A binder for this site on a DUF6746 family protein from Algiphilus sp. faces a mixed surface, where aliphatic and aromatic side chains lie among polar groups and charges of both signs. The problem is to cover the greasy parts without leaving buried polar groups unpaired.

Target sequence: MPRSLLALALSTAVWTAPALADEDRPQHFDAIEPKSLQEALSYFTVYSEALEALLDKDQLSGADMTRIHEMSYTLENALGKMRDELANTAEALEAVHLASERVDEDTVRRQGTAFLKAARQFSK

Starting minibinder, 77 residues: MEEEEEKKKILEKLKKEFEEKKEEIEEEKDELSEEELEDIFQEFQIEMMRRYLANGFEDELKEFLEEFEKFREEILQ

Folding the sequences together gives this model.
């Protein structure tokens, strides 16, 4: 009676190819993660200036291209943090709107202060 | 070799400027608002980042940024 046999067919065709992910490169610090909106804006400003300086060259060397590649990770991190903080700022403003409708002064002051802090940083 | 020695002197100067700036802020912090302190911090951070990157000090820049944030938190509590 074959009904009591639970034979699991194991696929052995699984190819493990981690070699591309492990090019035997040393760990490098080519990306910096901002911890605040202020850091994100600072990194965005400075790394954009550095990129502009490279793009102003008549020719880009292989070393220049490597530097641009590394800088793009930091710029991406800065943009990601700015995007997340913009979303948080919008949420704070929505909270102010709803709290004002229910005359909740404590929430209006708390969320309004958070909104204004971010708004000042974005407006610089 | 001579270039390495010159870069080492530049890096030492940048680290010394950070220490001097910390002392200056410590002396002035009680006379400045939080907003004024934040503006001073951001202006100095941007200036130092420009100089680190211009000299190719990318690894050292990460160390500076970590130490800078620690000091900023200490001042702003």
């Amino acid at each position: 009676m074959p009904r009591s046999l639970l034979a699991l067919a194991l696929s052995t065709a699984v190819w493990t190819a981690p070699a591309l992910a492990d090019e035997d490169r040393p760990q490098h610090f080519d990306a910096i993660e901002p911890k605040s909106l202020q850091e994100a804006l600072s990194y965005f400003t400075v790394y954009s200036e550095a990129l502009e300086a490279l793009l102003d060259k008549d020719q880009l060397s292989g070393a220049d291209m490597t530097r641009i590649h590394e800088m793009s990770y930091t710029l991406e991190n800065a943009l990601g943090k700015m995007r997340d903080e913009l979303a948080n700022t919008a949420e704070a403003l929505e909270a102010v709107h709803l709290a004002s409708e229910r005359v909740d002064e404590d929430t209006v002051r708390r969320q309004g202060t958070a909104f204004l802090k971010a708004a000042r940083q974005f407006s610089k | 070799m001579e270039e390495e020695e010159e870069k080492k002197k530049i890096l030492e100067k940048l680290k010394k400027e950070f220490e001097e700036k910390k002392e200056e802020i410590e002396e002035e912090k009680d006379e400045l608002s939080e907003e004024e302190l934040e503006d001073i911090f951001q202006e100095f951070q941007i200036e130092m980042m420009r100089r680190y990157l211009a000299n190719g000090f990318e690894d050292e820049l990460k160390e500076f940024l970590e130490e800078f944030e620690k000091f900023r938190e200490e001042i702003l509590q």

All structures and binding outcomes here are computed, and none is measured. Replacements are always in the binder. Each candidate is built from and compared with the parent, the best design so far, which changes only where stated.

## Candidate 1

Leu53 in helix 2 rests on target Tyr47, and Glu58 in helix 3 lies near target Glu70. Is Leu53→Lys + Glu58→Asn a gain, a loss or neutral for binding?

Prediction: Loss. No reliable pose emerges. Putting a charge against the aromatic ring may cost more than easing the acid–acid repulsion saves.

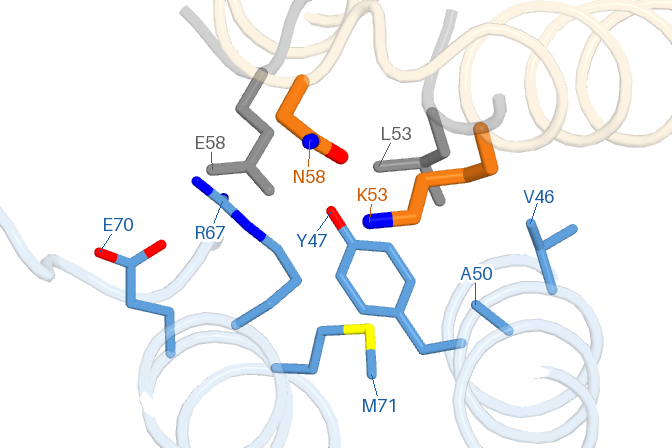
Leu53→Lys + Glu58→Asn is shown with old side chains gray, new ones orange, and target residues, including Tyr47 and Glu70, blue. Only one of the repeated predictions is pictured each time, with dashes for its possible hydrogen bonds; only those that persist from model to model count as bonds in the text.

## Candidate 2

Glu38 in helix 2 has no steady partner, while Leu61 in helix 3 touches target Ile32. Does Glu38→Asp + Leu61→Val preserve binding?

Prediction: Yes, essentially, and the parent stays. Asp38 makes a backbone hydrogen bond with target Gln38, and Val61 grazes target Tyr47. The lost contact seems dispensable or compensated.

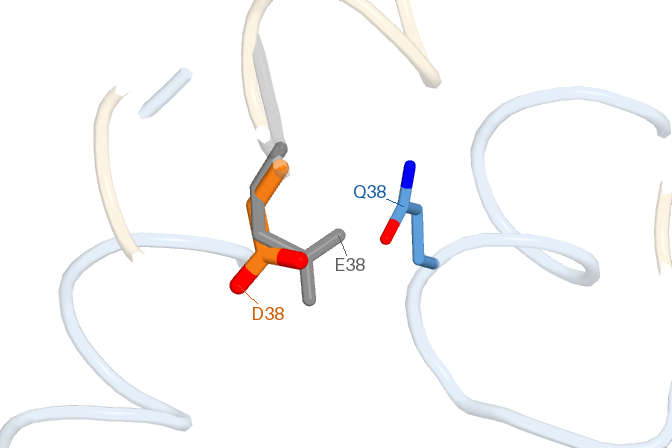
Glu38→Asp appears beside target Gln38.

## Candidate 3

Ile46 in helix 2 covers target Ser42 and Val46, while loop residue Gly56 has no regular contact. Would Ile46→Thr + Gly56→Asp be a step backward?

Prediction: Yes, binding worsens. Placement becomes uncertain. Threonine offers less hydrophobic surface, and aspartate may strain the loop.

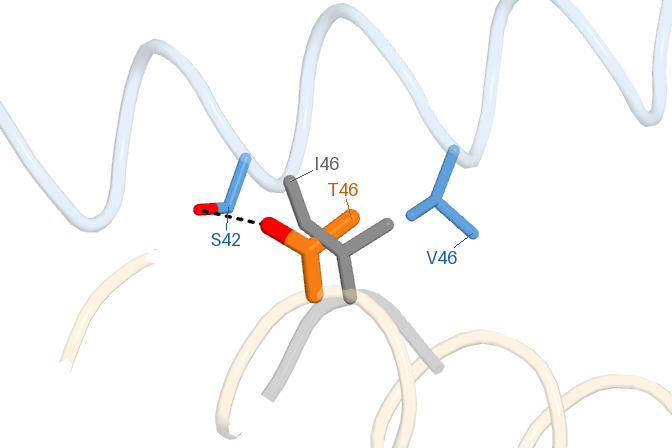
Ile46→Thr appears with target Ser42 and Val46.

## Candidate 4

Arg50 in helix 2 lies across target Val46 and pairs with target Glu49, while Glu38 is unengaged. Is Glu38→Asp + Arg50→Leu a gain, a loss or neutral?

Prediction: A large loss, with no dependable pose. Asp38 is tolerated in candidate 2, so suspicion falls on leucine, which cannot form the salt bridge.

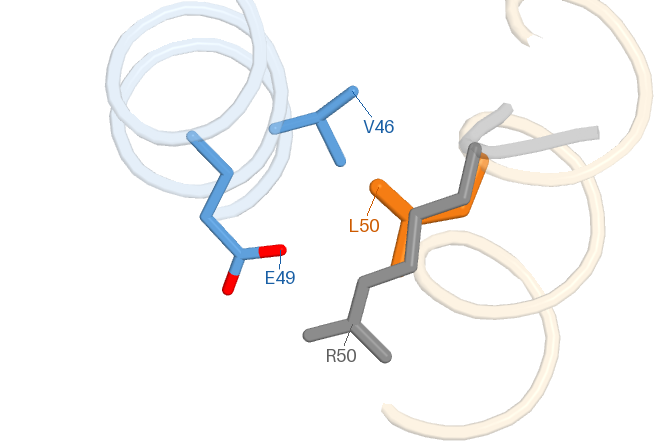
Arg50→Leu is drawn with target Val46 and Glu49.

## Candidate 5

Gln42 in helix 2 touches target Gln38 and hydrogen-bonds to target Ser42 and Lys124. Arg50 still meets target Val46 and Glu49. Is binding preserved with Gln42→Leu + Arg50→Phe?

Prediction: No, it is greatly reduced. The complex has no convincing arrangement, plausibly because neither hydrophobic replacement can satisfy those polar partners.

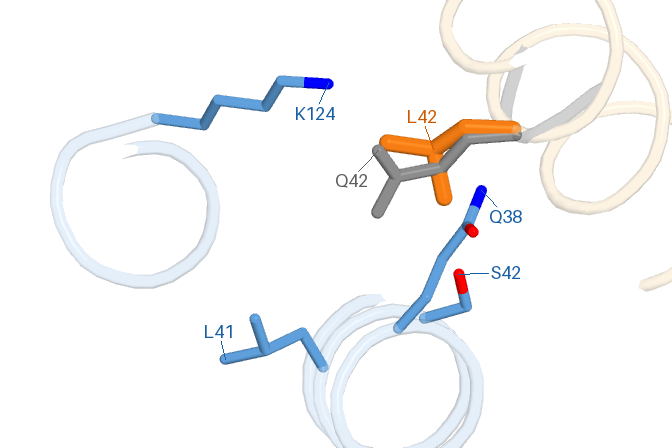
Gln42→Leu is overlaid on the parent's pose near target Gln38, Ser42 and Lys124.

## Candidate 6

Gln45 in helix 2 hydrogen-bonds to target Ser42, and Glu69 in helix 3 sits close to target Glu39. Would Gln45→Met + Glu69→Gln set the binder back?

Prediction: No, it is a large step forward and becomes the parent. Met45 lies against target Glu39. Gln69 touches target Lys35 and hydrogen-bonds to target Glu39, Tyr43 and the Glu33 backbone. Turning repulsion into hydrogen bonding probably helps, although neither replacement is tested alone.

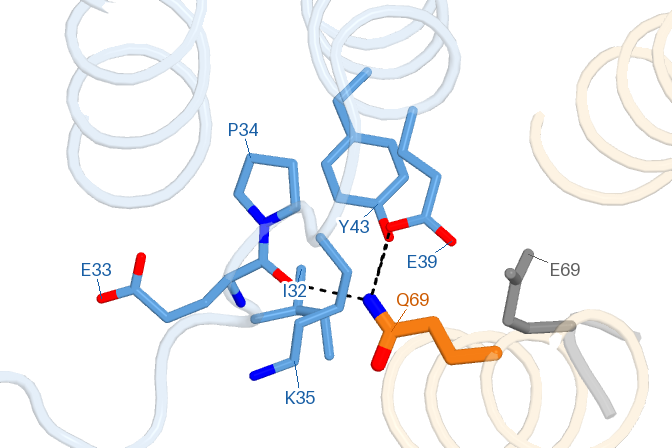
Glu69→Gln appears among target Glu33, Lys35, Glu39 and Tyr43.

## Candidate 7

Glu38 now pairs with target Lys117 and has a backbone hydrogen bond with target Gln38. Gln42 meets target Gln38, Ser42 and Lys124. Is Glu38→Asp + Gln42→Glu a gain, a loss or neutral?

Prediction: Gain, and both replacements carry forward. Asp38 keeps only the backbone bond. Glu42 stays against target Gln38 and forms a salt bridge with target Lys124, perhaps outweighing the pairing lost at target Lys117.

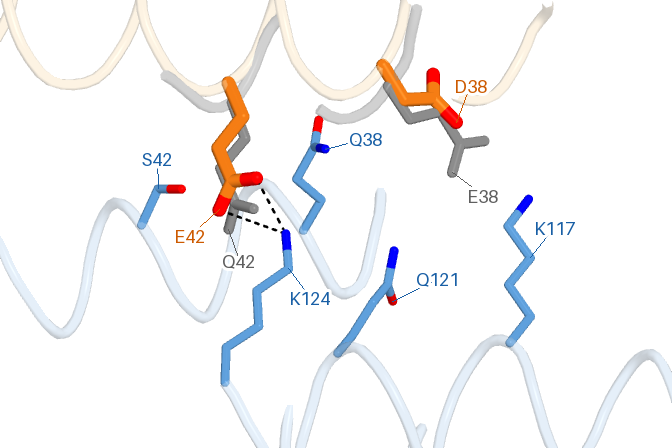
Glu38→Asp + Gln42→Glu appears with target Gln38, Lys117 and Lys124.

## Candidate 8

Met45 touches target Glu39. In helix 3, Glu58 pairs with target Arg67 and Lys62 leans on target Asp30. Does Met45→Lys + Glu58→Asp + Lys62→Glu preserve binding?

Prediction: No, it falls sharply. Asp58 retains the salt bridge, but Lys45 only brushes target Glu39 and Glu62 moves to target Ile32. Reversing a charge beside target Asp30 may contribute, as may Glu42 losing its bridge to target Lys124.

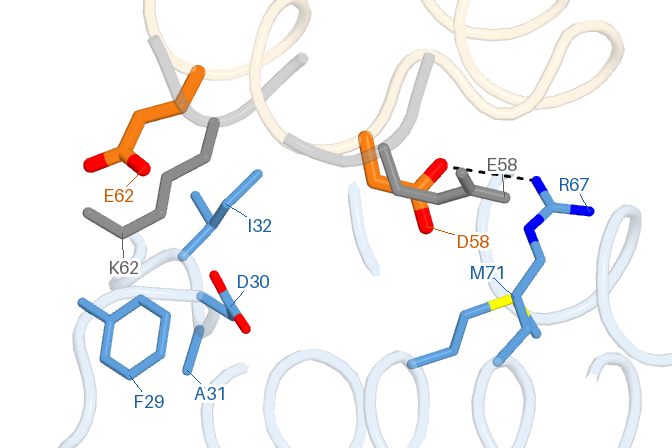
Glu58→Asp + Lys62→Glu appears with target Asp30, Ile32 and Arg67.

## Candidate 9

Asp38 has its backbone bond with target Gln38, and Ile46 covers target Ser42 and Val46. Would Asp38→Val + Ile46→Leu be a step backward?

Prediction: Yes, a large one. The binder shifts, Val38 finds no lasting partner, and Leu46 keeps only target Ser42. Leucine's different branching may fit poorly against target Val46.

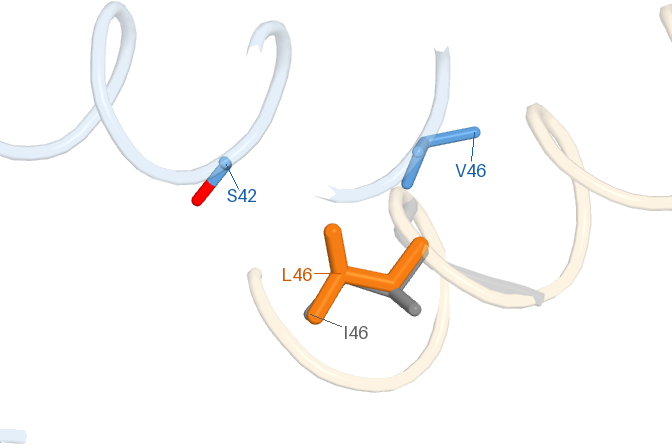
Ile46→Leu appears near target Ser42 and Val46, with the parent overlaid on the new pose.

## Candidate 10

Asp38 and Glu42 meet target Gln38, Glu42 pairs with target Lys124, and Met45 touches target Glu39. Is Asp38→Glu + Glu42→Arg + Met45→Gln a gain, a loss or neutral?

Prediction: Gain, giving a new parent. Glu38 makes only glancing contacts. Arg42 lies along target Gln38 and Leu41 and bonds to the target Gln121 backbone, while Gln45 hydrogen-bonds to target Gln38 and Ser42. This polar network may explain the gain, and methionine appears unnecessary.

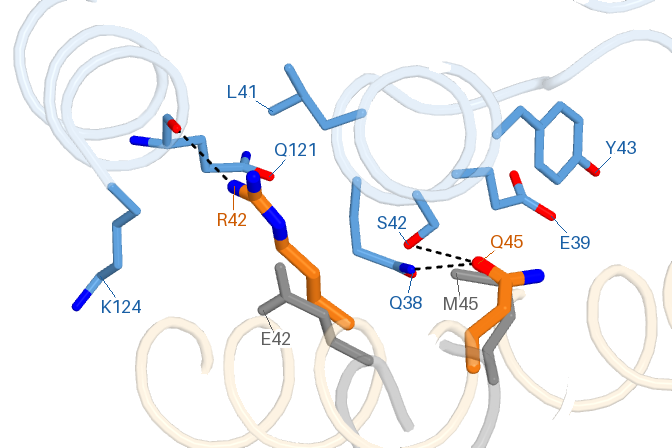
Glu42→Arg + Met45→Gln appears with target Gln38, Leu41, Ser42 and Gln121.

## Candidate 11

Glu38 skims target Gln38 and Gln121, and Leu53 now just reaches target Val46 and Ala50. Is binding preserved with Glu38→Phe + Leu53→Ala?

Prediction: No, it is much reduced. Phe38 is unengaged, while Ala53 meets target Tyr47 and Arg67 in a shifted pose. Salt bridges to target Lys117 and Arg120 disappear, which may account for the drop.

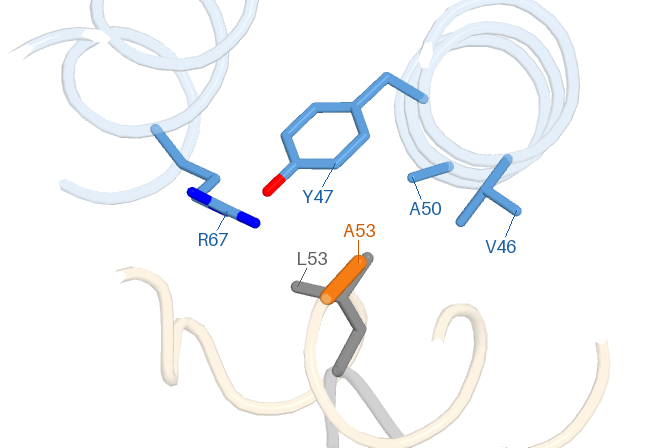
Leu53→Ala is drawn with target Val46, Tyr47, Ala50 and Arg67.

## Candidate 12

Glu34 in helix 2 pairs with target Lys117, and Arg42 reaches target Gln38, Leu41 and Gln121. Would Glu34→Asp + Arg42→Ala be a step backward?

Prediction: No, more like standing still, so the parent stays. Asp34 disengages and Ala42 keeps only target Gln38, suggesting that neither long side chain is essential.

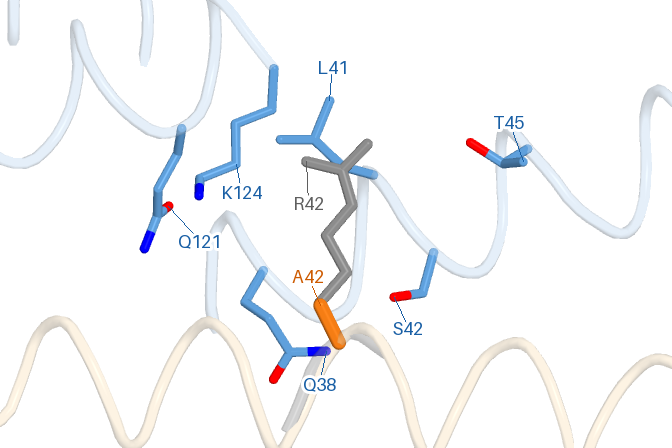
Arg42→Ala appears with target Gln38, Leu41 and Gln121.

## Candidate 13

Arg42 has those same partners. Arg72 in helix 3 hydrogen-bonds to target Ser36 and Gln38 and touches target Glu39. Is Arg42→Lys + Arg72→His a gain, a loss or neutral?

Prediction: A large loss. Lys42 keeps target Gln38, but His72 holds nothing steadily. Since position 42 tolerates alanine, histidine's shorter reach is the likelier cause.

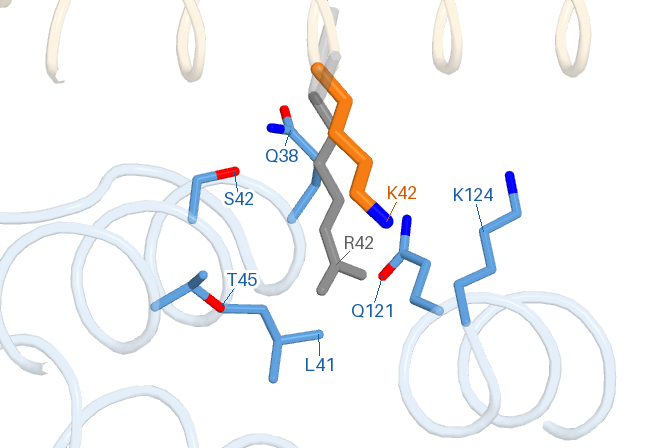
Arg42→Lys appears with target Gln38, Leu41 and Gln121.

## Candidate 14

Glu35 in helix 2 pairs with target Arg120, and Leu65 in helix 3 nestles against target Ile32 and Tyr43. Does Glu35→Met + Leu65→Phe preserve binding?

Prediction: No, it drops steeply. The pose moves, Met35 disengages, and Phe65 meets target Glu39 and Tyr43. Either the lost charge or the bulkier ring could be responsible.

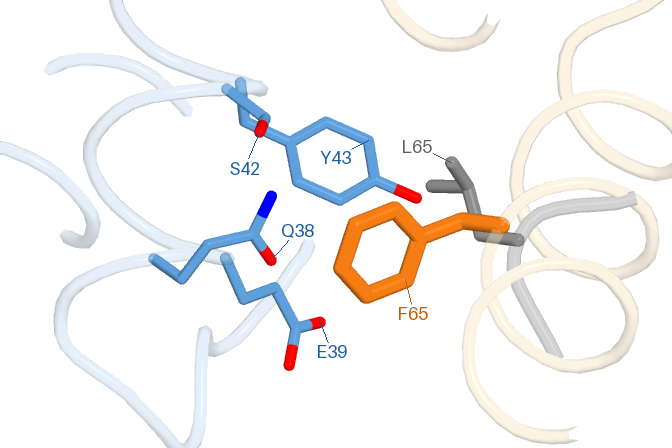
Leu65→Phe appears near target Glu39 and Tyr43, with the parent overlaid on the new pose.

## Candidate 15

Asp39 in helix 2 bridges target Arg120 and Lys124, Lys62 pairs with target Asp30, and the binder's Glu63 is unengaged. Would Asp39→Ile + Lys62→Tyr + Glu63→Gln be a setback?

Prediction: Yes, binding worsens. Ile39 touches target Lys124, Tyr62 covers target Phe29 and Ile32, and Gln63 remains free. The new packing apparently fails to repay the lost salt bridges.

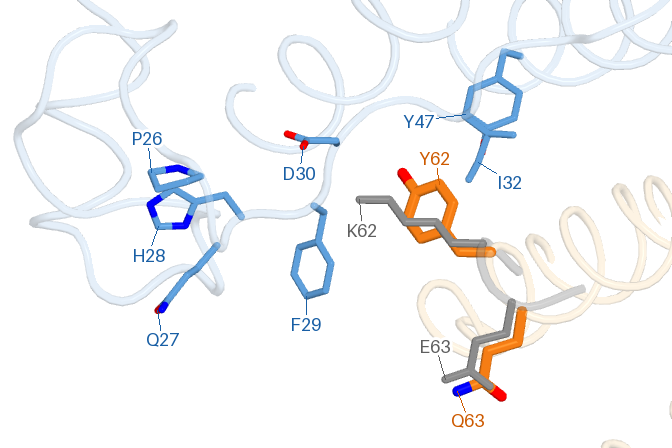
Lys62→Tyr + Glu63→Gln appears with target Phe29, Asp30 and Ile32.

## Candidate 16

Leu65 and Glu66 both touch target Ile32, and Leu65 also meets target Tyr43. Is Leu65→Ile + Glu66→Pro a gain, a loss or neutral?

Prediction: Loss. Ile65 keeps both partners, whereas Pro66 loses contact. Lacking a backbone amide hydrogen, proline probably disturbs helix 3.

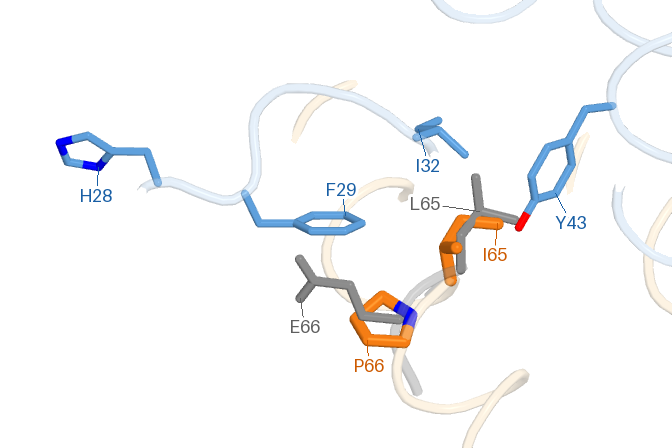
Leu65→Ile + Glu66→Pro appears with target Ile32 and Tyr43.

## Candidate 17

Phe41 in helix 2 rests on target Gln38, while Glu58 and Lys62 pair with target Arg67 and Asp30, respectively. Is binding preserved with Phe41→Val + Glu58→Gly + Lys62→Arg?

Prediction: No, it is far weaker. Val41 and Gly58 disengage, and Arg62 turns to target Ile32 and the Ala31 backbone. Lost salt bridges and a helix loosened by glycine may both contribute.

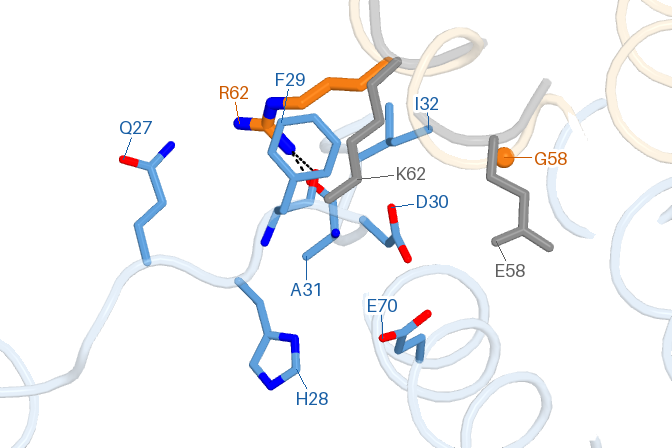
Glu58→Gly + Lys62→Arg appears with target Asp30, Ala31, Ile32 and Glu70.

## Candidate 18

Ile46 covers target Ser42, Thr45 and Val46, and Phe68 in helix 3 grazes target Gln38 and Glu39. Would Ile46→Leu + Phe68→Gln be a step backward?

Prediction: Yes, binding worsens greatly. Gln68 has no steady partner, and Leu46 again keeps only target Ser42. The echo of candidate 9 implicates leucine without isolating it.

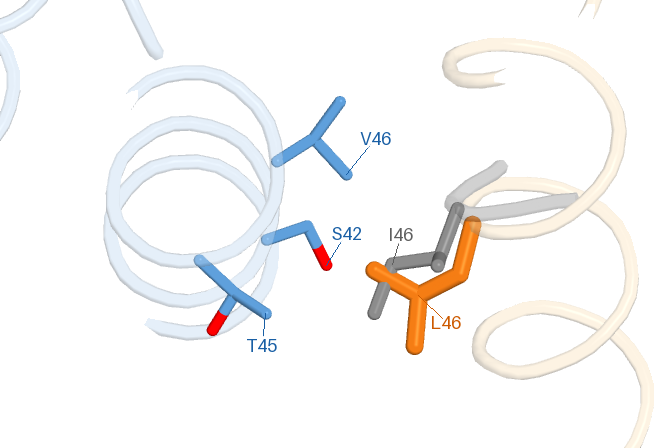
Ile46→Leu is drawn with target Ser42, Thr45 and Val46.

## Candidate 19

Phe41 touches target Gln38, Arg50 meets target Val46 and Glu49, and Arg72 engages target Ser36, Gln38 and Glu39. Is Phe41→His + Arg50→Val + Arg72→Ser a gain, a loss or neutral?

Prediction: A large loss. The binder cannot be placed reliably, plausibly because both contacting helices lose a long polar anchor.

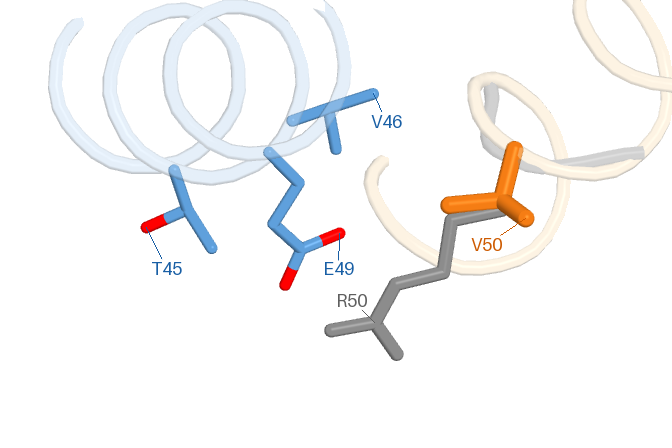
Arg50→Val is overlaid on the parent's pose near target Thr45, Val46 and Glu49.

## What the target wants

Candidate 10 is the best design, with a confidently modelled interface and predicted binding far better than the start. Its net replacements are Gln42→Arg + Glu69→Gln.

Final sequence: MEEEEEKKKILEKLKKEFEEKKEEIEEEKDELSEEELEDIFREFQIEMMRRYLANGFEDELKEFLEEFQKFREEILQ

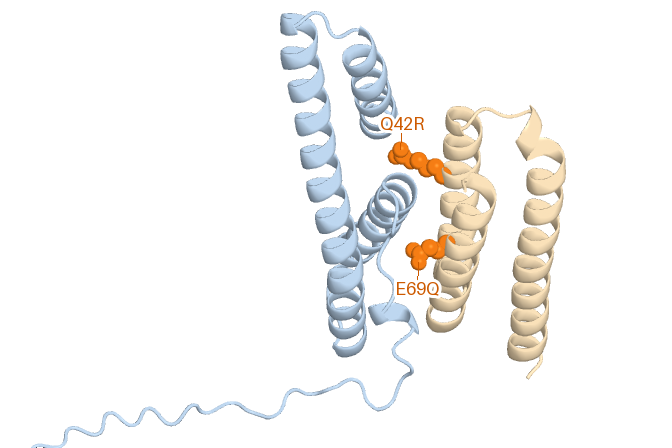
The final complex shows the target pale blue, the binder pale orange, and side chains differing from the start as orange spheres.

The predictions favor a closely fitted hydrophobic centre: Ile46 on target Val46, Leu65 on target Ile32 and Tyr43, and Met49, never varied, against target Tyr43 and Tyr47. Beside it they favor hydrogen bonding from Gln45, Arg72 and a neutral Gln69 facing target Glu39.

Around that centre they favor complementary charges: Glu35 and Asp39 toward the target's Arg120 and Lys124 patch, Arg50 toward target Glu49, Glu58 toward target Arg67, and Lys62 toward target Asp30. Binder positions 34 and 42 appear more forgiving.

Because replacements come in groups, these assignments remain inferences. The predictions argue against an acid at binder position 69, leucine or threonine at 46, hydrophobic replacements for Arg50, shorter side chains at 72, and proline or glycine within helix 3.